Engineer: The target is a bacterial TetR/AcrR family transcriptional regulator C-terminal domain-containing protein.

Target sequence: SGDDWCRRARHRCADLHAAVTAYPDGADLVMSMWAFGMGAQAPFVELRDLLIEAGLSAEVAPTAARALLHFVYGHAYDEQSHEHAARSGITPGERAPTDFDTGLDIVLTGISTLPGLAGG

Starting minibinder: SVEEEIEALGKRQRELMRSIIRNVVRIQIGSVEKGEEAEKEIEEAKEIVREDLKELKEVVRKLEELGQDPATYFAKELIISAEEYL

Structure prediction before any mutation:
Amino acid sequence: SGDDWCRRARHRCADLHAAVTAYPDGADLVMSMWAFGMGAQAPFVELRDLLIEAGLSAEVAPTAARALLHFVYGHAYDEQSHEHAARSGITPGERAPTDFDTGLDIVLTGISTLPGLAGG
Amino acid sequence: SVEEEIEALGKRQRELMRSIIRNVVRIQIGSVEKGEEAEKEIEEAKEIVREDLKELKEVVRKLEELGQDPATYFAKELIISAEEYL
């Protein structure tokens, strides 16, 4: 149902974020894999299929899944870039970290308004 | 210490993944190009990928034995993908 897809997508995105940030430069590596077609397809397929099961059209679901992944990977990259700069002594602690959960909620809320999903 | 071992293995995992990505790109480029030089480039890159994959699998195994399963997820995805080029 509608609440089920959002909970599942949130959980999956949180797990991916943990996997990407488990090591320094993890986000950079994952984005390189994507750029050259070397794996990292399972998260996309899972999110796309999850959204289709929830009622989103097959035409739009790939874009929605990518929106979630771009947020997760981009946020992780931003986090890790600031951590790297701080360790190198460049402009440490100047900008407050953005809140991952709030950002993810914003993306999920946007997706929930699309035709075919519960309430949308 | 266990923490130092995890850090060293994580660093090595990252180094191997970067090497594998770089050399699969060499295979991809060589496959578009034709001729004896392209075939030589492909074989050189494949040998490096084979050696790197052997070590990466061992590094992943060790990290997972140390409870680092989230950190090995994308390395395992890369292993599957890179083997398709050999």

Analyst: All structures and effects on binding here are a model's predictions, plausible guesses rather than measurements.

Engineer: The first round is I21W in the binder's helix 1, where Ile21 rests against target Met33 and Met38. What happens?

Analyst: It is predicted to diminish binding, so Ile21 stays. Tryptophan also reaches target Ser32 and Phe36, but binder Arg14 loses target Leu29. The bulky ring may shift the helix.

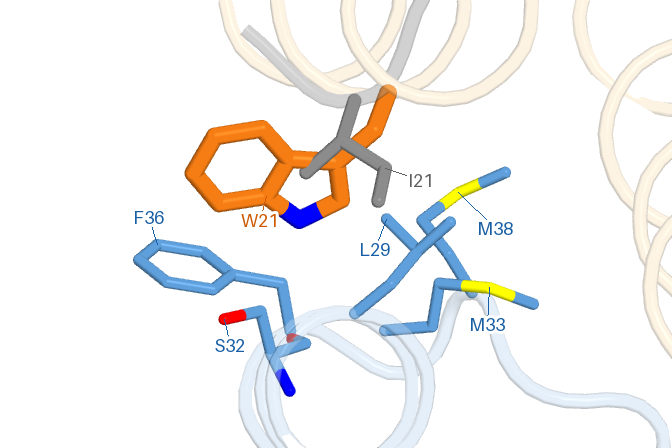
I21W, with the old side chain gray, the new one orange, and target Leu29, Ser32, Met33, Phe36 and Met38 blue. In every panel, a dashed line is a polar contact in that particular model; the text counts only contacts that most of the models share.

Engineer: What about E77L in helix 3? Glu77 only grazes target Met33 and the stretch from Gly39 to Ala42.

Analyst: That is predicted to boost binding, giving the best design so far. Leucine settles against target Gly39, Ala42 and Pro43, although binder Phe74 loses target Ala40. This nonpolar patch probably suits a hydrocarbon better than a charge.

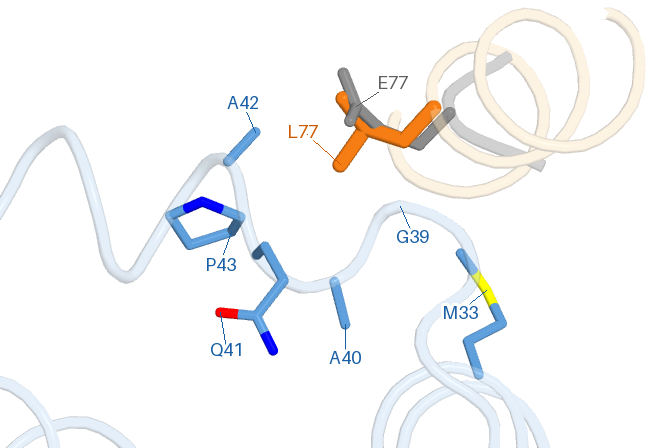
E77L beside target Met33, Gly39, Ala42 and Pro43.

Engineer: One turn along, binder Ser81 touches target Met38. How does S81D fare?

Analyst: Predicted binding is about the same, and serine stays. Aspartate keeps that contact and hydrogen-bonds to the backbone of target Gly39, perhaps just repaying the cost of partly burying its charge.

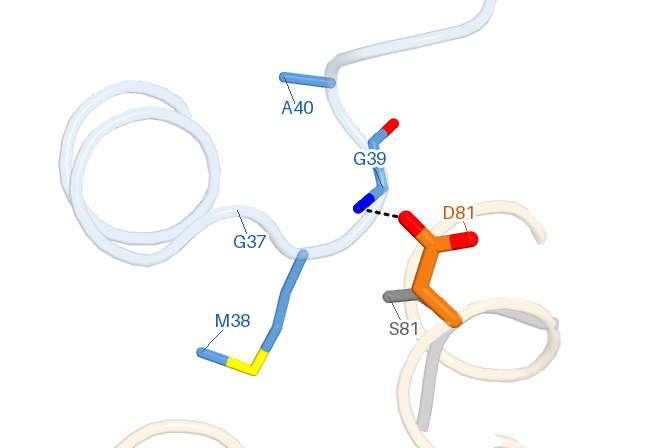
S81D near target Gly37, Met38, Gly39 and Ala40.

Engineer: Next is F74W+L77A in helix 3. Phe74 sits among target Ala19, Val20, Val30, Met33 and Tyr73, while Leu77 covers target Gly39, Ala42 and Pro43.

Analyst: The pair is predicted to diminish binding and is dropped. Tryptophan adds target Leu16 and Pro43, while alanine only brushes target Met33 and Gly39. Crowding at 74, lost packing at 77, or both could be responsible.

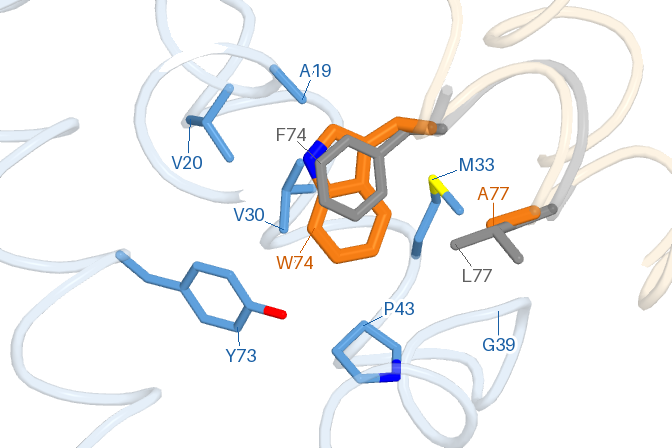
F74W+L77A among target Ala19, Val20, Val30, Met33, Gly39, Pro43 and Tyr73.

Engineer: And R14I+L78I? Arg14 in helix 1 lies against target Tyr23 and Pro24, and Leu78 in helix 3 against target Met33 and Met38.

Analyst: Little change in binding is expected, so neither is kept. Of those partners, Ile14 retains Tyr23 and Ile78 retains Met33. Gains elsewhere, including a salt bridge from binder Arg18 to target Asp28, may balance packing lost here and at binder Ile21 and Leu77.

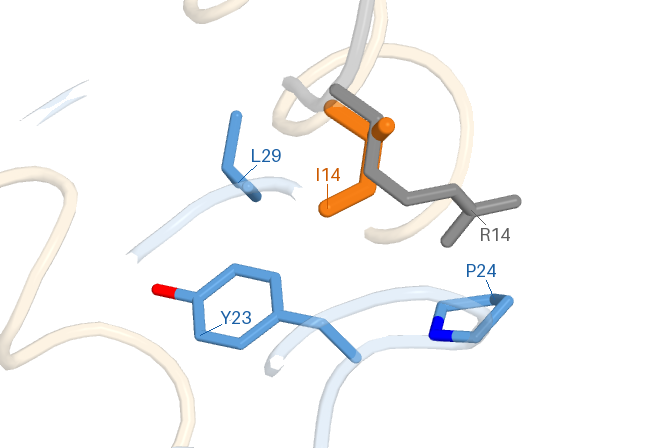
R14I beside target Tyr23, Pro24 and Leu29.

Engineer: What does L77I do, given leucine's contacts with target Gly39, Ala42 and Pro43?

Analyst: It leaves predicted binding roughly level, and Leu77 remains. Isoleucine meets target Met33 and Gly39, apparently trading one nonpolar fit for another.

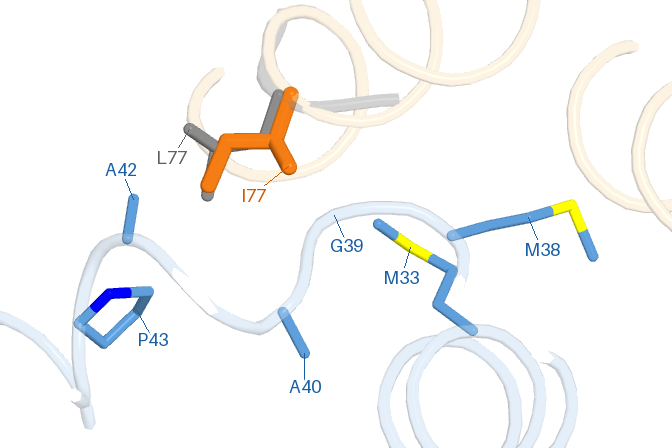
L77I near target Met33, Gly39, Ala42 and Pro43.

Engineer: This round is Y73W+S81V in helix 3. The binder's Tyr73 hydrogen-bonds to target Arg12 and touches target Leu16, Ala19 and Pro43. Its Ser81 meets target Met38.

Analyst: Together they are predicted to diminish binding sharply, and both are discarded. Trp73 loses the hydrogen bond and the Ala19 contact, Val81 still meets Met38, and binder Leu77 loses target Pro43. Removing tyrosine's hydroxyl may matter, but valine could contribute too.

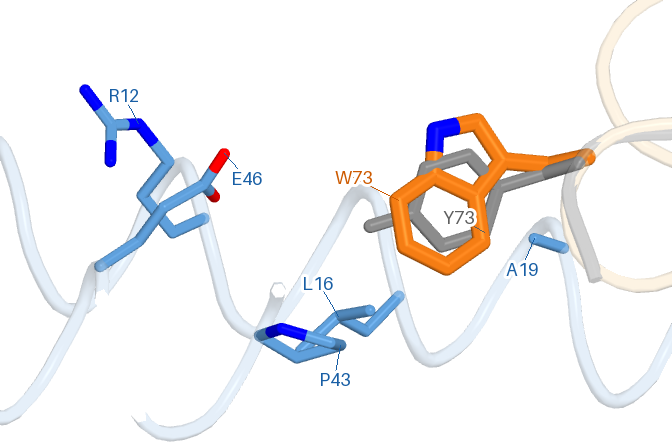
Y73W with target Arg12, Leu16, Ala19 and Pro43.

Engineer: How about P70V+F74Y, also in helix 3? Pro70 skims target Ala18, Ala19 and Ala22, and Phe74 contacts target Ala19, Val20, Val30, Met33 and Tyr73.

Analyst: A boost in binding is predicted, making this the best design so far. Val70 rests on target Ala18 and Ala19. Tyr74 keeps most of the ring's packing and hydrogen-bonds to the target's Tyr73. Either the closer nonpolar fit or the paired hydroxyl could explain the gain.

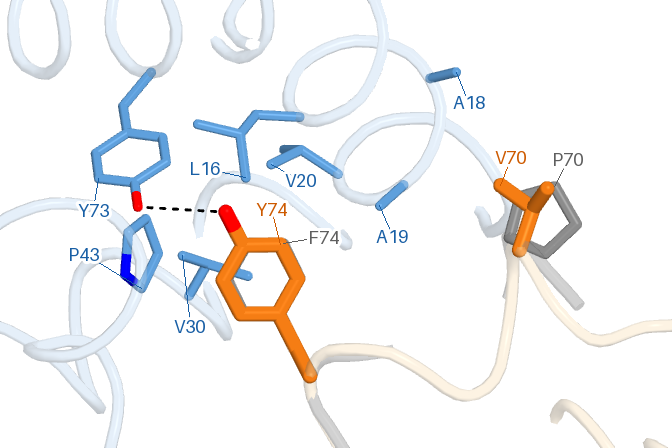
P70V+F74Y among target Ala18, Ala19, Val20, Val30 and Tyr73.

Engineer: E33I changes a binder loop residue with no lasting target contact. What follows?

Analyst: Computed binding hardly moves, so Glu33 stays. Isoleucine finds no steady partner either, which probably explains the result.

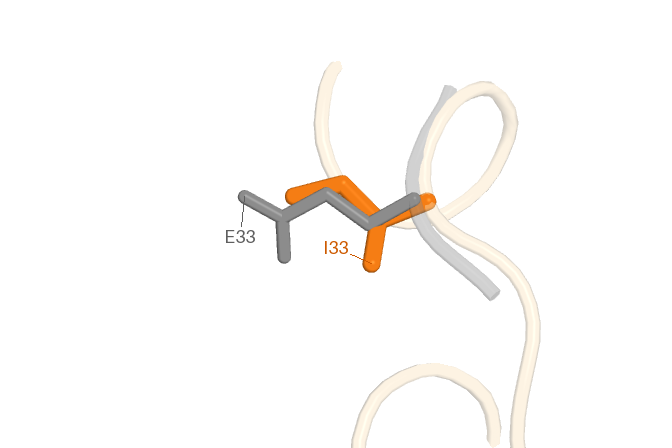
E33I, with no target residue near enough to draw.

Engineer: Now L77E, replacing the leucine against target Gly39, Ala42 and Pro43?

Analyst: This mutation is predicted to diminish binding greatly, and leucine is retained. Glutamate makes only glancing contacts, again suggesting that a carboxylate is poorly suited to this patch.

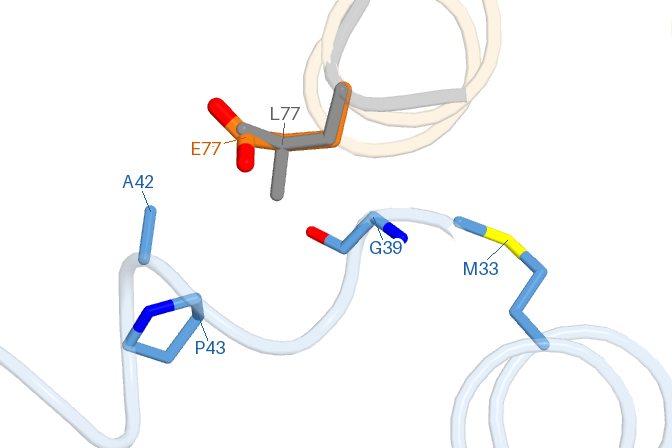
L77E beside target Met33, Gly39, Ala42 and Pro43.

Engineer: Then comes R14I+Q68E. Binder Arg14 now touches target Tyr23, Pro24 and Leu29, while Gln68, in the loop before helix 3, has no steady target partner.

Analyst: The combination is predicted to boost binding and becomes the best design so far. Ile14 lies against target Tyr23 and Leu29, Glu68 hydrogen-bonds to that tyrosine, and Leu63 in binder helix 2 now touches it too. Surrounding the ring may help, though neither mutation is tested alone.

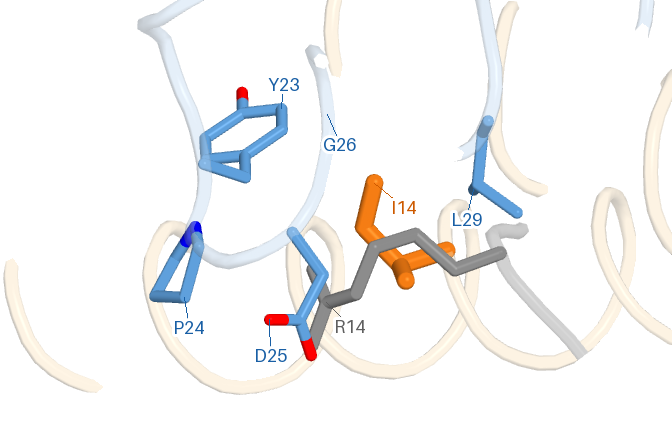
R14I near target Tyr23, Pro24, Asp25 and Leu29.

Engineer: What about S81L, where serine touches target Met38?

Analyst: It is expected to diminish binding, so Ser81 stays. Leucine contacts target Met38 and Gly39, but binder Arg18 loses its salt bridge to target Asp25, and binder Gln28 its hydrogen bond to the target's Phe36 backbone. The added bulk may disturb how helix 1 sits.

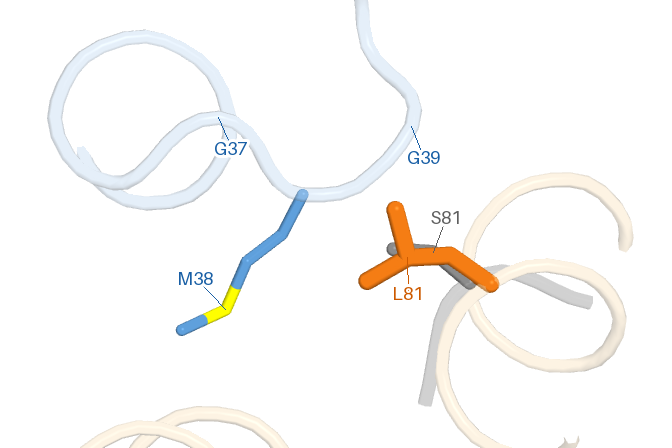
S81L with target Gly37, Met38 and Gly39.

Engineer: Binder Val70 rests on target Ala18 and Ala19. What does V70I do?

Analyst: Binding is predicted to stay much the same, and valine is kept. Isoleucine touches the same alanines, so its extra carbon seems to add little.

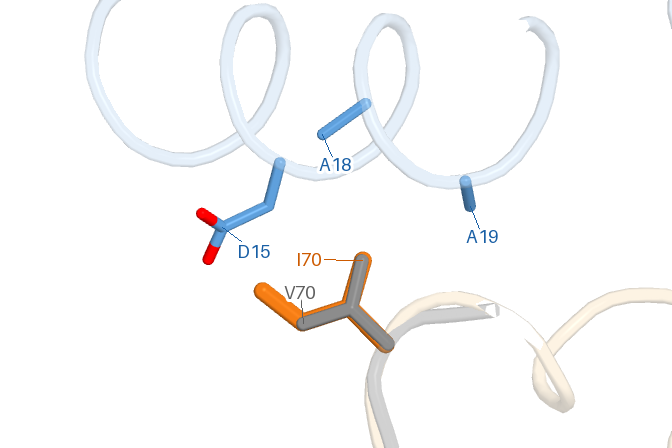
V70I beside target Asp15, Ala18 and Ala19.

Engineer: And I14S+L77Y? Ile14 contacts target Tyr23 and Leu29, and Leu77 now contacts target Gly39 and Ala42.

Analyst: Predicted binding is essentially unchanged, and neither is adopted. Ser14 hydrogen-bonds to the backbone of target Pro24, and Tyr77 leans on target Ala42. Target Tyr23 gains binder Met17 but loses binder Leu63, Glu68 and Ala71. The contacts don't clearly explain why those losses cost so little.

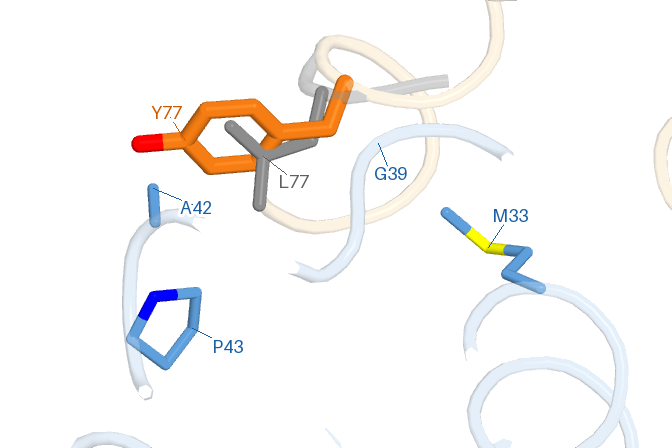
L77Y near target Met33, Gly39, Ala42 and Pro43.

Engineer: Next is Y74L. Binder Tyr74 nestles among target Ala19, Val20, Val30, Met33 and Tyr73, hydrogen-bonding to that tyrosine.

Analyst: The swap is predicted to diminish binding, so Tyr74 remains. Leucine keeps target Val20 and Val30 and picks up target Tyr23, but loses the other partners. It probably fills the pocket less fully, and it has no hydroxyl to offer.

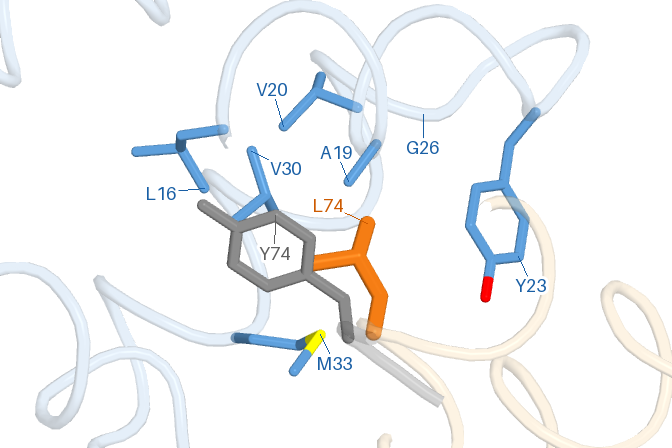
Y74L among target Ala19, Val20, Tyr23, Val30 and Met33.

Engineer: What of M17I+V25L in helix 1? Met17 scarcely reaches target Leu29 and Met33, while Val25 touches target Phe36.

Analyst: These are predicted to diminish binding and are set aside. Ile17 meets target Leu29 and Leu25 adds target Met38, yet binder Leu63 and Glu68 lose target Tyr23, and binder Tyr74 loses its packing against target Tyr73. Local gains may come at the expense of the overall fit.

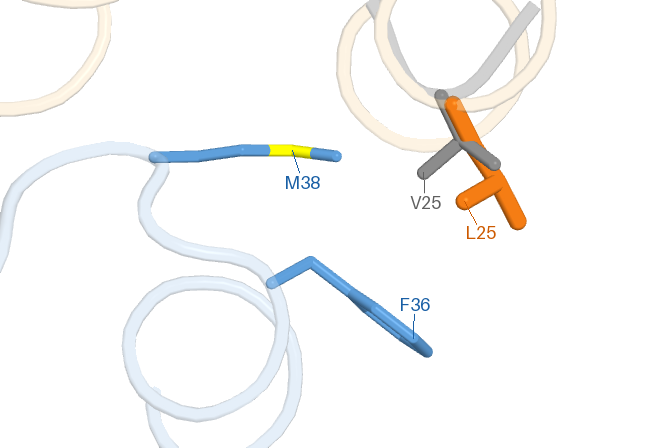
V25L beside target Phe36 and Met38.

Engineer: Which design is best overall?

Analyst: The one carrying R14I+Q68E+P70V+F74Y+E77L. Together these are predicted to boost binding greatly over the start, and the interface is modelled with confidence.

Final sequence: SVEEEIEALGKRQIELMRSIIRNVVRIQIGSVEKGEEAEKEIEEAKEIVREDLKELKEVVRKLEELGEDVATYYAKLLIISAEEYL

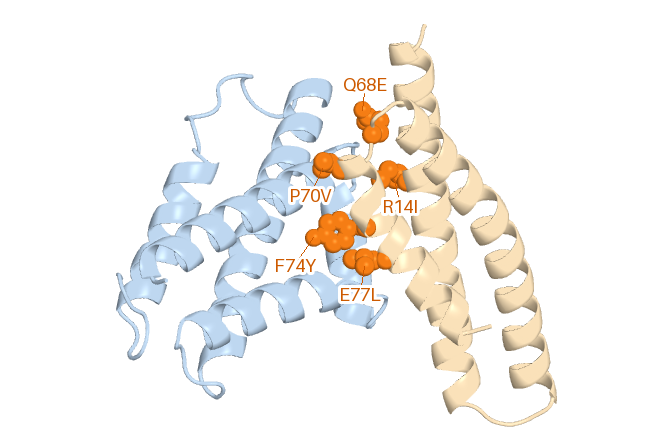
The final complex, with the target pale blue, the binder pale orange and side chains that differ from the start as orange spheres.

Engineer: So what does this target want from a binder?

Analyst: The predictions favor a largely nonpolar face on helices 1 and 3, with a few well-placed polar groups. The clearest preference is for a sizeable uncharged residue such as leucine at binder position 77, over target Gly39 and Ala42. At binder position 74 they favor tyrosine, filling the pocket and bonding to target Tyr73, accompanied by valine or isoleucine at 70. Binder Ile14 and Glu68 are favored as a pair around target Tyr23.

Binder Ile21, Val24, Val25 and Leu78 cover the nonpolar surface around target Met33, Phe36 and Met38. Binder Arg18, Gln28 and Tyr73 make polar links to target Asp25, the Phe36 backbone and Arg12, respectively, though their separate worth is untested.

In the binder, the predictions argue against glutamate at 77, leucine at 74 or 81, and tryptophan at 21, as well as F74W+L77A, M17I+V25L and especially Y73W+S81V. They favor side chains that fit the available space, since larger ones can gain contacts locally while loosening others.